Nanobody variants against methylated-DNA--[protein]-cysteine S-methyltransferase

An aspartate near the N terminus of the target, methylated-DNA--[protein]-cysteine S-methyltransferase, was the landmark of this site. It sat at the start of a helix that also presented two glutamines to the binder, a nanobody. All the structures and binding outcomes here were computed, and none was measured.

Target sequence: MTDFQQLCYQTLKARVPAGKVITYAGLAQLINHPKAHRAVGSAMNKNPFAPEVPCHRVVKSNGELGGFAQDIKIKIKRLQKEGVQVINNKIVDFKTKVVKTI

Starting nanobody: EVQLVESGGGVVQPGGSLRLSCAASGFTLRIYFLYWYRQAAGIERELIAAISFLGEIKYVDSVKGRFTISRDNSENTMYLQMNSLRAEDTGLYYCARRDGIVFDRIRVSDISSWGQGTLVTVSS

Structure prediction before any mutation:
């Protein structure tokens, strides 16, 4: 496992609690690699620590769910269990649910 | 390549002190869980001390008040200051790294990377 993956996983766990979400770009900004949103996506796909490292809380900048098709049902289930509503693959109240990274 | 290299072991009299170093290469030590283990002859490695990437520190009861774990992020190095050494402290001392976010309930099988060890002998 790489430093980049470890940094993604520990930052995601520490900064994005249940009931909140973050964007791929937002997590990249938090780990001080603001151009690395694609690499964040790869780290989420490779996450061997789910659900303790909550990759289901990482979403697209427009509030749509990202990730691979087989895991979208699992992602929705986990988000809704945490009080994050999803309609048409999009986070309800995205602006209030997203962690600010500025 | 991930490497952990221990140094600072040696022969010391009871009541003496030693400072062990664990130099890390191939990774940034401050973002991982880090551990000291020791192994006396004929027994399994035992946890001695741990430090989290958030700075939380844990010791086993047998070393509390005598041993101090610390790290220097600028040198990418972890330390174990051992004071008031006893014959029972004799053994091979390992530093160790655990990947992920789980800090508690550390078994030897949970460790991701080990050093080669440094020998501490406490004898009169």
């Amino acid at each position: 496992m790489t430093d980049f993956q470890q940094l993604c996983y520990q930052t995601l766990k520490a900064r994005v609690p249940a009931g909140k979400v973050i964007t791929y770009a937002g997590l990249a900004q938090l780990i001080n690699h603001p151009k690395a949103h694609r690499a964040v996506g790869s780290a989420m796909n490779k996450n061997p620590f789910a659900p303790e490292v909550p990759c289901h809380r990482v979403v697209k900048s427009n509030g749509e769910l990202g990730g691979f098709a087989q895991d979208i049902k699992i992602k929705i289930k986990r988000l809704q269990k945490e009080g994050v509503q999803v309609i048409n693959n999009k986070i309800v109240d995205f602006k209030t649910k997203v962690v600010k990274t500025i | 390549e991930v490497q952990l290299v221990e140094s600072g072991g040696g022969v010391v009299q009871p009541g003496g002190s030693l400072r062990l170093s664990c130099a890390a290469s191939g990774f940034t030590l401050r973002i991982y869980f880090l551990y000291w283990y020791r192994q006396a002859a004929g027994i399994e490695r035992e946890l001695i001390a741990a430090i989290s990437f958030l700075g939380e520190i844990k010791y086993v009861d047998s070393v509390k008040g005598r041993f101090t774990i610390s790290r220097d992020n600028s040198e990418n190095t972890m330390y174990l200051q051992m004071n008031s050494l006893r014959a029972e402290d004799t053994g091979l001392y390992y530093c160790a790294r655990r990947d992920g976010i789980v800090f508690d309930r550390i078994r030897v099988s949970d460790i991701s990377s080990w050093g080669q060890g440094t020998l501490v002998t406490v004898s009169s």

Numbering runs sequentially along each chain, with no antibody scheme applied. In the starting model, the binder's CDR1 residues T28, I31 and Y32 gathered around target D3 and Q6, while F53 in CDR2 lay against target Q10. In CDR3, D99 touched target M1, the G100 backbone hydrogen bonded to target Q6, and I101 sat among target Q10, K13, E52 and V53. Each variant was compared with its parent, meaning the best design up to that point.

1. The F53->D variant was one to drop, predicted to bind worse. In the parent, this CDR2 ring rested against target Q10, whereas the aspartate variant could not be placed reliably. A short, charged side chain was probably a poor substitute for a broad surface covering the glutamine.

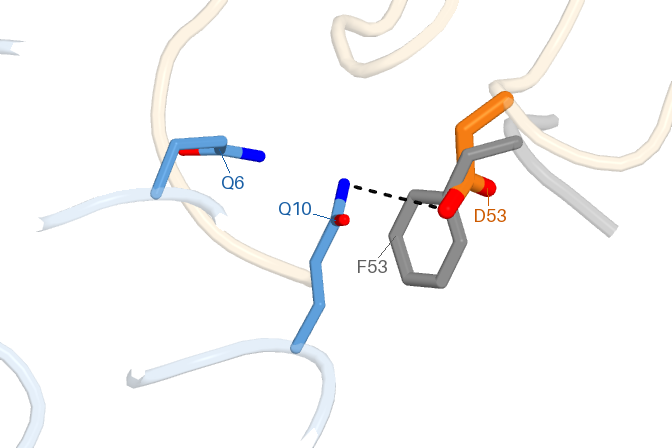
F53->D near target Q6 and Q10, with the old side chain gray, the new one orange and target residues blue. The close-ups each come from a single predicted structure, whose polar contacts are dashed; some don't hold up in repeat predictions, and the text doesn't count them.

2. F27->K with I31->L weakened predicted binding sharply. In CDR1, F27 had only grazed target D3, but I31 had packed against D3 and Q6 and hydrogen bonded to Q6 through its backbone. No dependable pose remained. Leucine's different branching may have fitted badly, or losing the ring may have unsettled the loop.

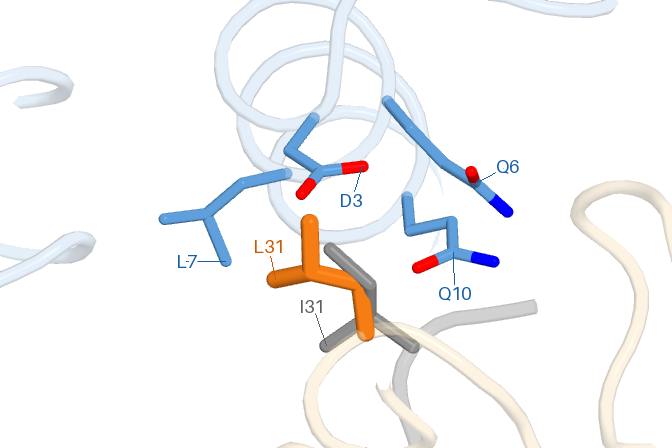
I31->L beside target D3, Q6, L7 and Q10.

3. With I101->Q, predicted binding became much weaker. This CDR3 isoleucine had bridged Q10 and K13 on the target helix and E52 and V53 on a neighboring loop, and the variant had no convincing placement. Even polar residues offer carbon-rich stems for packing, so the spot probably suited a hydrocarbon better than an amide.

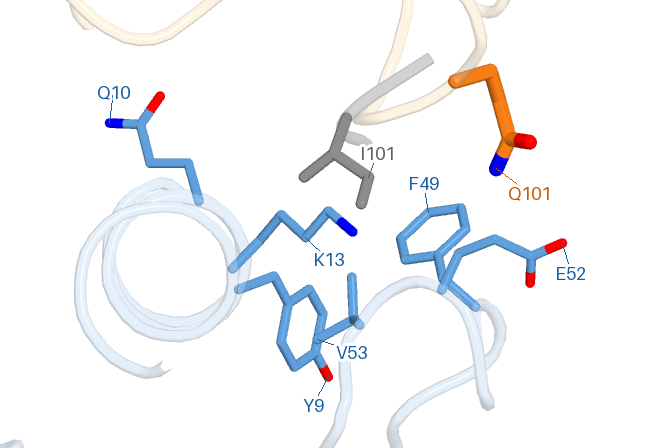
I101->Q laid onto the parent's pose, among target Y9, Q10, K13, F49, E52 and V53.

4. The G100->A variant was discarded, with far worse modelled binding. The glycine backbone in CDR3 had hydrogen bonded to target Q6, and adding just a methyl group left the complex uncertain. That close approach may have allowed no room for a side chain, or required a backbone conformation that favors glycine.

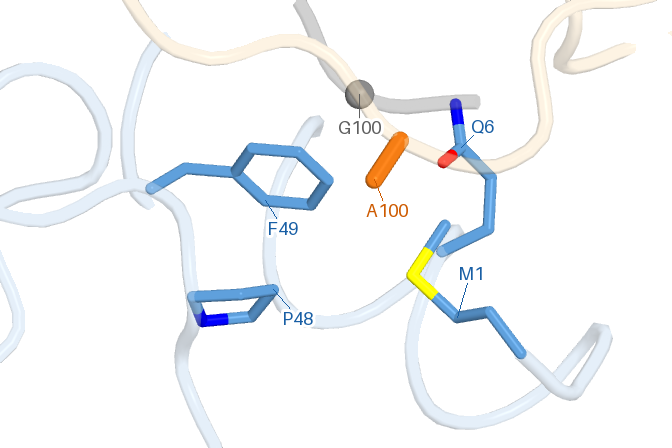
G100->A superimposed on the parent's pose, near target M1, Q6, P48 and F49.

5. I31->V greatly weakened predicted binding. Valine retains isoleucine's branching but is a carbon shorter, and the variant gave no trustworthy pose. The full side chain was probably needed to cover target D3 and Q6, perhaps also steadying the backbone hydrogen bond to Q6.

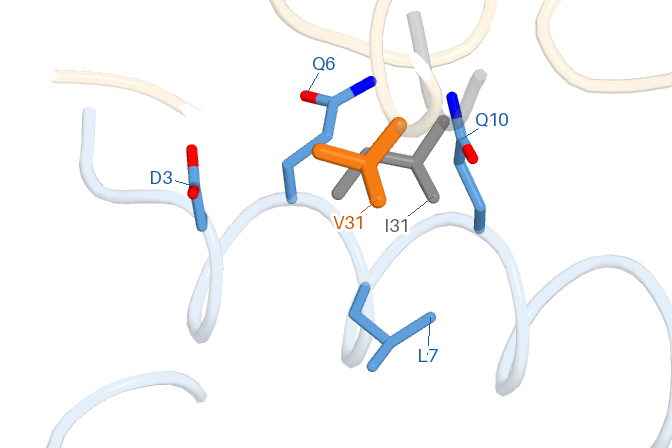
I31->V beside target D3, Q6, L7 and Q10.

6. With Y32->Q, expected binding fell steeply. The CDR1 tyrosine had hydrogen bonded to both the side chain and the backbone of target D3 while lying against D3 and Q6. The variant's position was unresolved. Glutamine can form hydrogen bonds too, but presumably lacked the reach and rigid packing face of the ring.

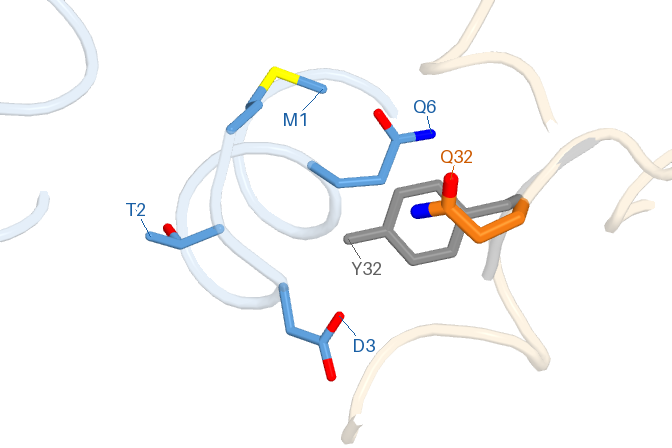
Y32->Q laid onto the parent's pose, with target M1, T2, D3 and Q6.

7. The I101->V variant was a keeper, predicted to bind better. Valine held on to target Q10, K13 and V53, added Y9 and gave up E52, which the binder's neighboring V102 picked up. The smaller branched side chain may have let CDR3 settle more comfortably between the target's helix and loop. This variant became the parent.

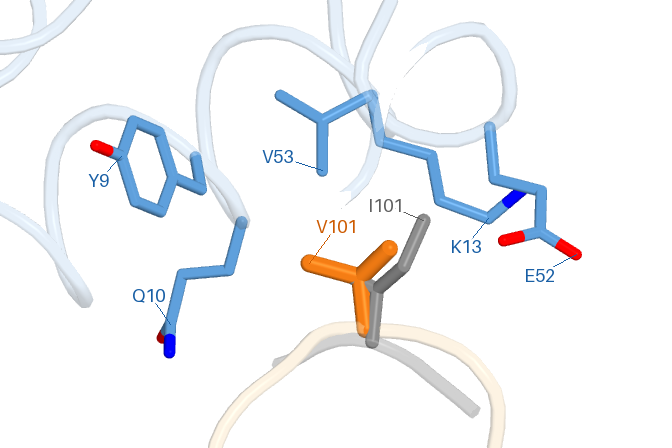
I101->V among target Y9, Q10, K13, E52 and V53.

8. F27->N with G100->F weakened modelled binding severely. The parent's light touch from F27 to target D3 and its backbone bond from G100 to target Q6 gave way to an uncertain pose. Since even alanine had been costly at 100, crowding by phenylalanine was a plausible cause, although the CDR1 mutation could have contributed.

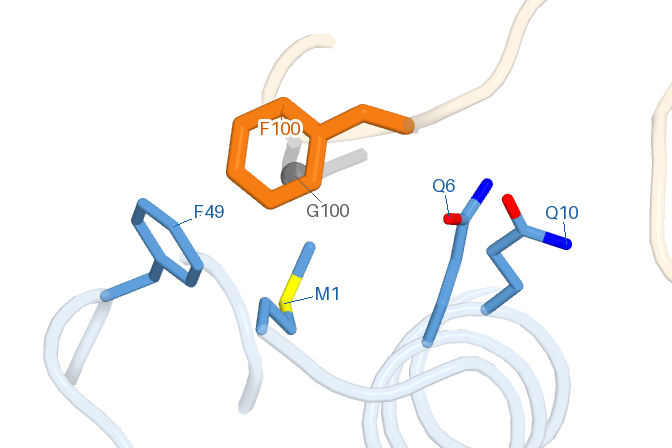
G100->F near target M1, Q6, Q10 and F49.

9. With R97->Y, predicted binding dropped a long way. R97, at the base of CDR3, had merely brushed target M1, yet the variant could not be positioned with confidence. So slight a contact did not explain the loss. The arginine may have been supporting the shape of the binding loops.

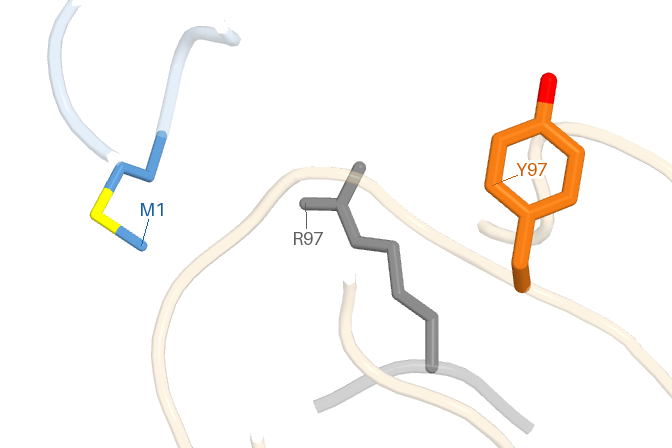
R97->Y near target M1.

10. The variant combining V101->L and R105->E was dropped, with much poorer predicted binding. V101 had nestled against target Y9, Q10, K13 and V53, while R105, further along CDR3, had no consistent partner. No reliable complex emerged. Leucine may have been the wrong shape, or the new negative charge may have been unwelcome near target E52.

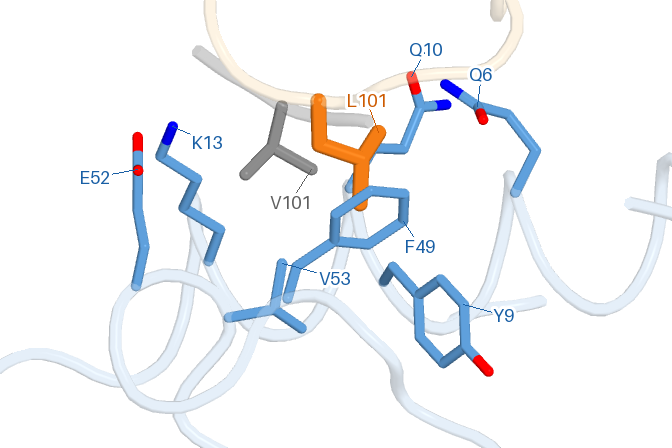
V101->L surrounded by target residues including Y9, Q10, K13 and V53.

11. L54->E improved predicted binding. Neither leucine nor glutamate at this CDR2 position touched the target consistently, so direct contacts offered no explanation. Replacing an exposed hydrophobic group or shifting the local charge might have helped. The mutation was carried forward alongside V101.

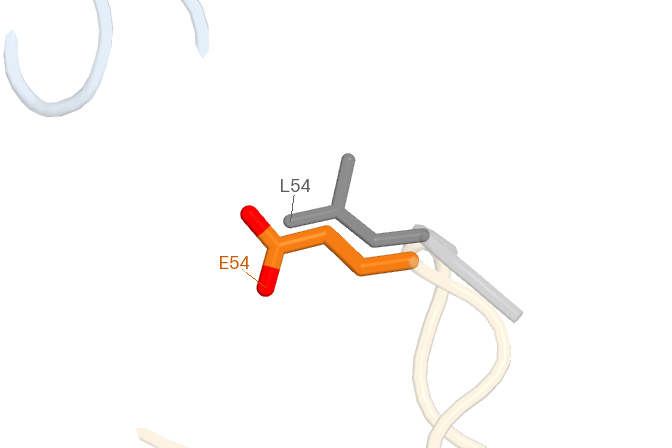
L54->E, with no target residue close enough to be drawn.

12. With Y32->T and V101->D, computed binding weakened drastically. In this parent, Y32 bonded to the backbone of target T2 as well as to D3, and V101 still lay against Y9, Q10, K13 and V53. The variant had no credible pose. Threonine was probably too short, and aspartate would have put a charge into a packing site near target E52. Either could have been enough.

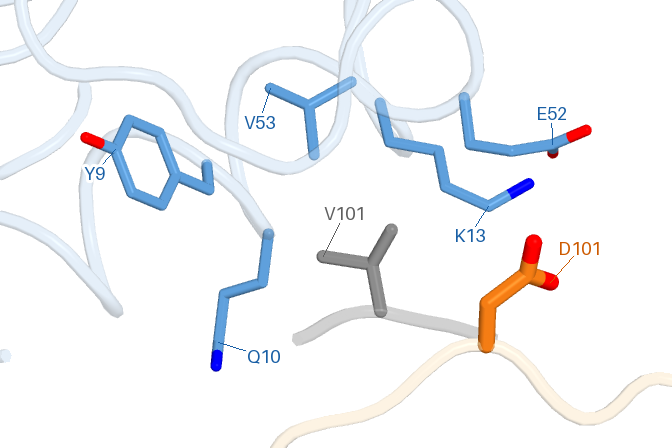
V101->D laid onto the parent's pose, among target Y9, Q10, K13, E52 and V53.

13. The variant carrying T28->R and R97->V was rejected, predicted to bind far worse. T28 had hydrogen bonded to target D3 through both backbone and side chain, and R97 had skimmed target M1. Although arginine can pair with aspartate, no well-defined complex formed in the model. Replacing R97 had already been costly alone, so the loss could not be pinned on position 28.

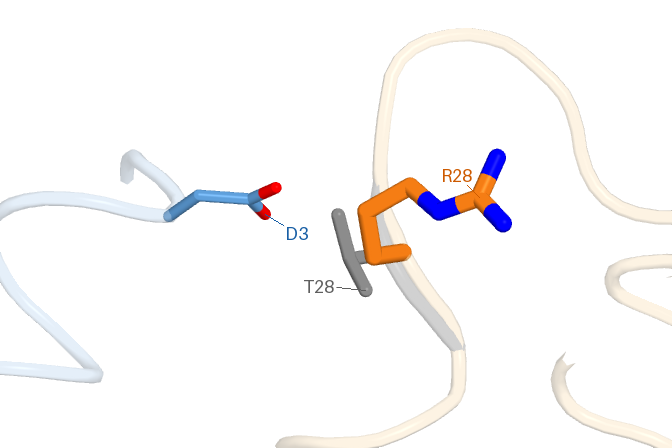
T28->R superimposed on the parent's pose, next to target D3.

14. Y32->S weakened predicted binding by a wide margin. The tyrosine's bonds to target T2 and D3 and its packing against D3 and Q6 were replaced by an unreliable pose. Serine kept a hydroxyl but held it much closer to the backbone, suggesting that the group was of little use without the ring to position it.

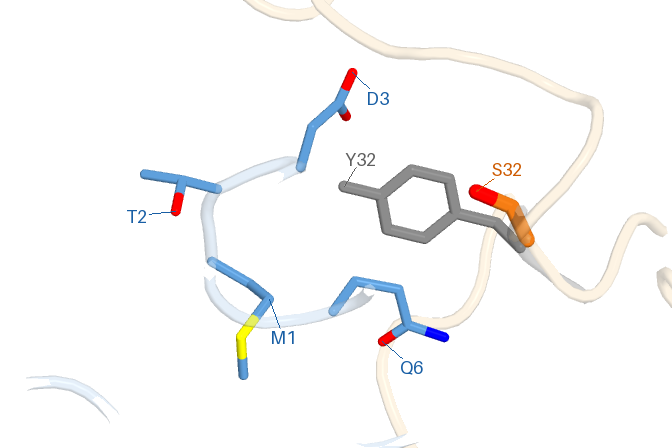
Y32->S laid onto the parent's pose, with target M1, T2, D3 and Q6.

15. With F27->P and T28->S, modelled binding deteriorated badly. Both parent residues had met target D3, F27 marginally and T28 through hydrogen bonds, and the variant's placement was uncertain. Serine could in principle make the same bonds as threonine, which pointed toward proline distorting CDR1, but neither mutation was tested alone.

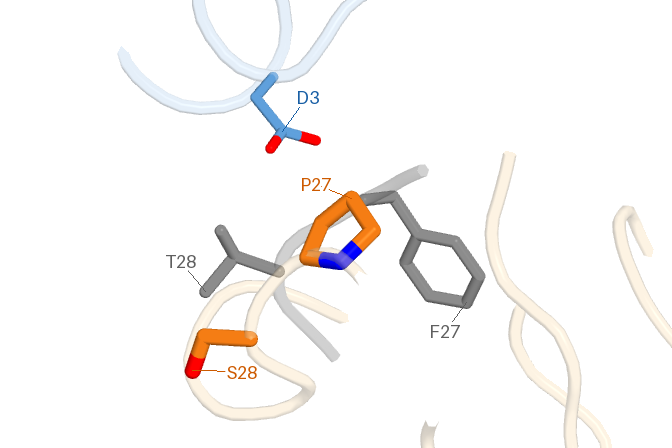
T28->S and F27->P beside target D3.

16. The variant with R98->K and I111->M was kept, with better predicted binding. Neither CDR3 position had a lasting target contact before or after, but the binder's V101 gained packing against target E52. A small adjustment of the loop was a reasonable guess, with no way to credit either mutation separately. Both passed into the new parent.

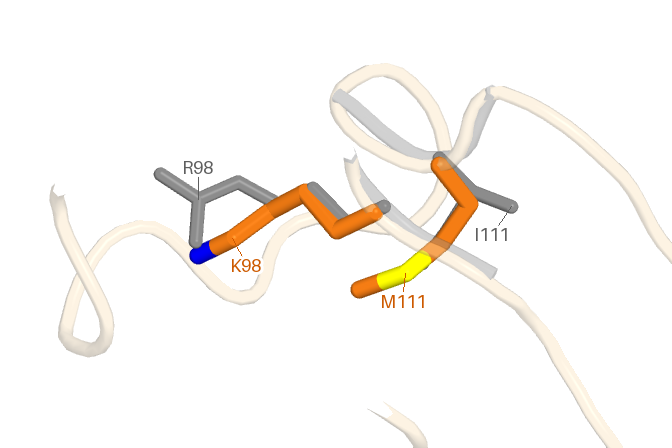
R98->K and I111->M, with no target residue near enough to be drawn.

17. F53->L weakened predicted binding. Leucine still lay against target Q10, as phenylalanine had, but the binder's Y32 lost its hydrogen bond to the backbone of target T2. Hydrophobic character alone seemed insufficient here, and the flat ring may have helped set the nanobody's angle on the helix.

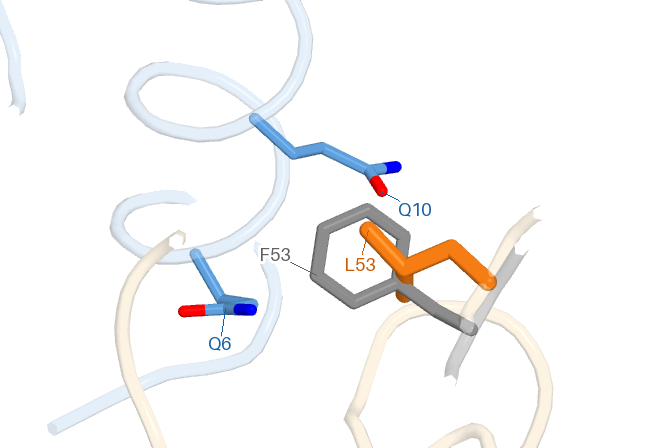
F53->L near target Q6 and Q10.

18. With T28->H and F53->S, expected binding declined. Histidine preserved the backbone and side-chain bonds to target D3. Serine exchanged packing against target Q10 for a hydrogen bond, and the binder's G100 backbone also gained a bond to Q10. The added polar contacts may not have made up for the missing ring, consistent with the other mutations at 53, though a cost from histidine could not be excluded.

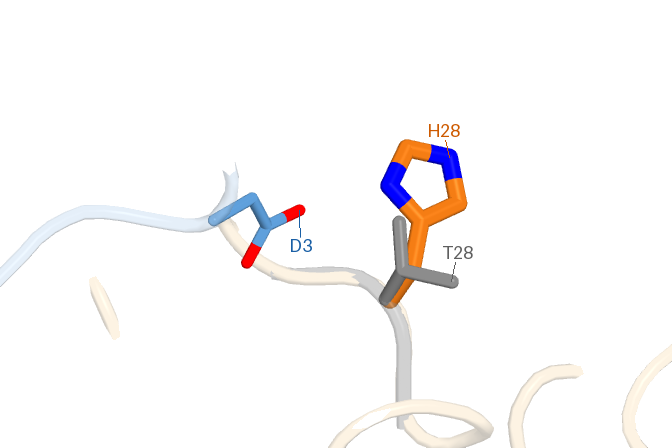
T28->H next to target D3.

19. The variant pairing Y32->F with V101->A was set aside, predicted to bind far worse. Phenylalanine still covered target D3 and Q6 but, lacking the hydroxyl, made no hydrogen bonds to T2 or D3. Alanine reached only target K13, losing Y9, Q10, E52 and V53. A new bond from the binder's R97 to the backbone of target M1 did not compensate, and each mutation's share of the loss remained unknown.

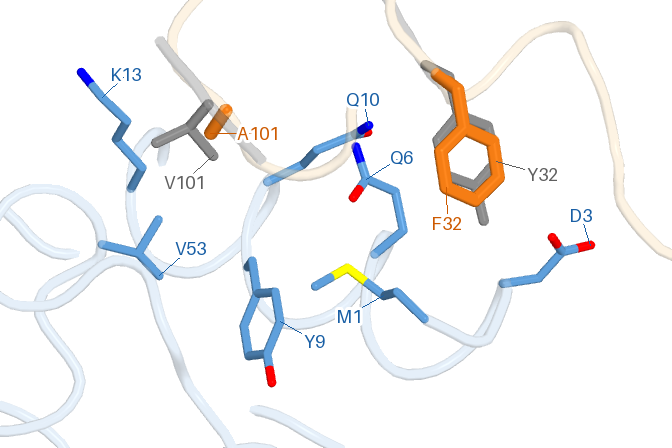
V101->A and Y32->F with target M1, D3, Q6, Y9, Q10, K13 and V53.

The best design overall was variant 16, carrying L54->E, R98->K, I101->V and I111->M. It was predicted to bind far better than the start, and its interface was modelled with confidence.

Final nanobody: EVQLVESGGGVVQPGGSLRLSCAASGFTLRIYFLYWYRQAAGIERELIAAISFEGEIKYVDSVKGRFTISRDNSENTMYLQMNSLRAEDTGLYYCARKDGVVFDRIRVSDMSSWGQGTLVTVSS

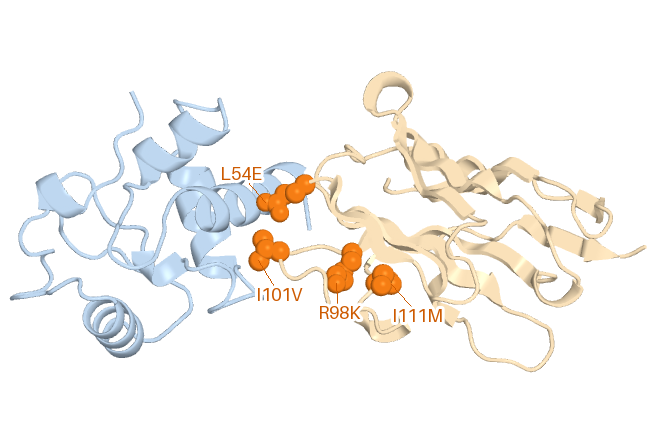
The whole final complex, with the target pale blue, the binder pale orange and side chains that differ from the start as orange spheres.

At the start of the target helix, the predictions favored hydrogen bonds backed by close packing. Binder T28 and Y32 held target D3, with tyrosine supplying both a ring and a hydroxyl that reached the target backbone. Isoleucine at 31 covered D3 and Q6, and in the final model its backbone bonded to Q6 and Q10.

Further along, they favored an aromatic ring at binder position 53 against target Q10, glycine at 100 against Q6, and a compact, branched hydrophobic residue at 101, where valine did best. Around these, binder D99 packed against target M1 and F49, V102 touched E52, and R105 formed a salt bridge with E52. Away from direct contact, glutamate at 54 and the K98 and M111 pair were preferred in the binder.

The predictions argued against shortening I31, removing the ring at 32 or 53, adding a side chain at 100, or putting a polar residue at 101. Binder R97 and F27 also deserved caution despite their faint contacts, although F27 was only ever mutated together with another residue.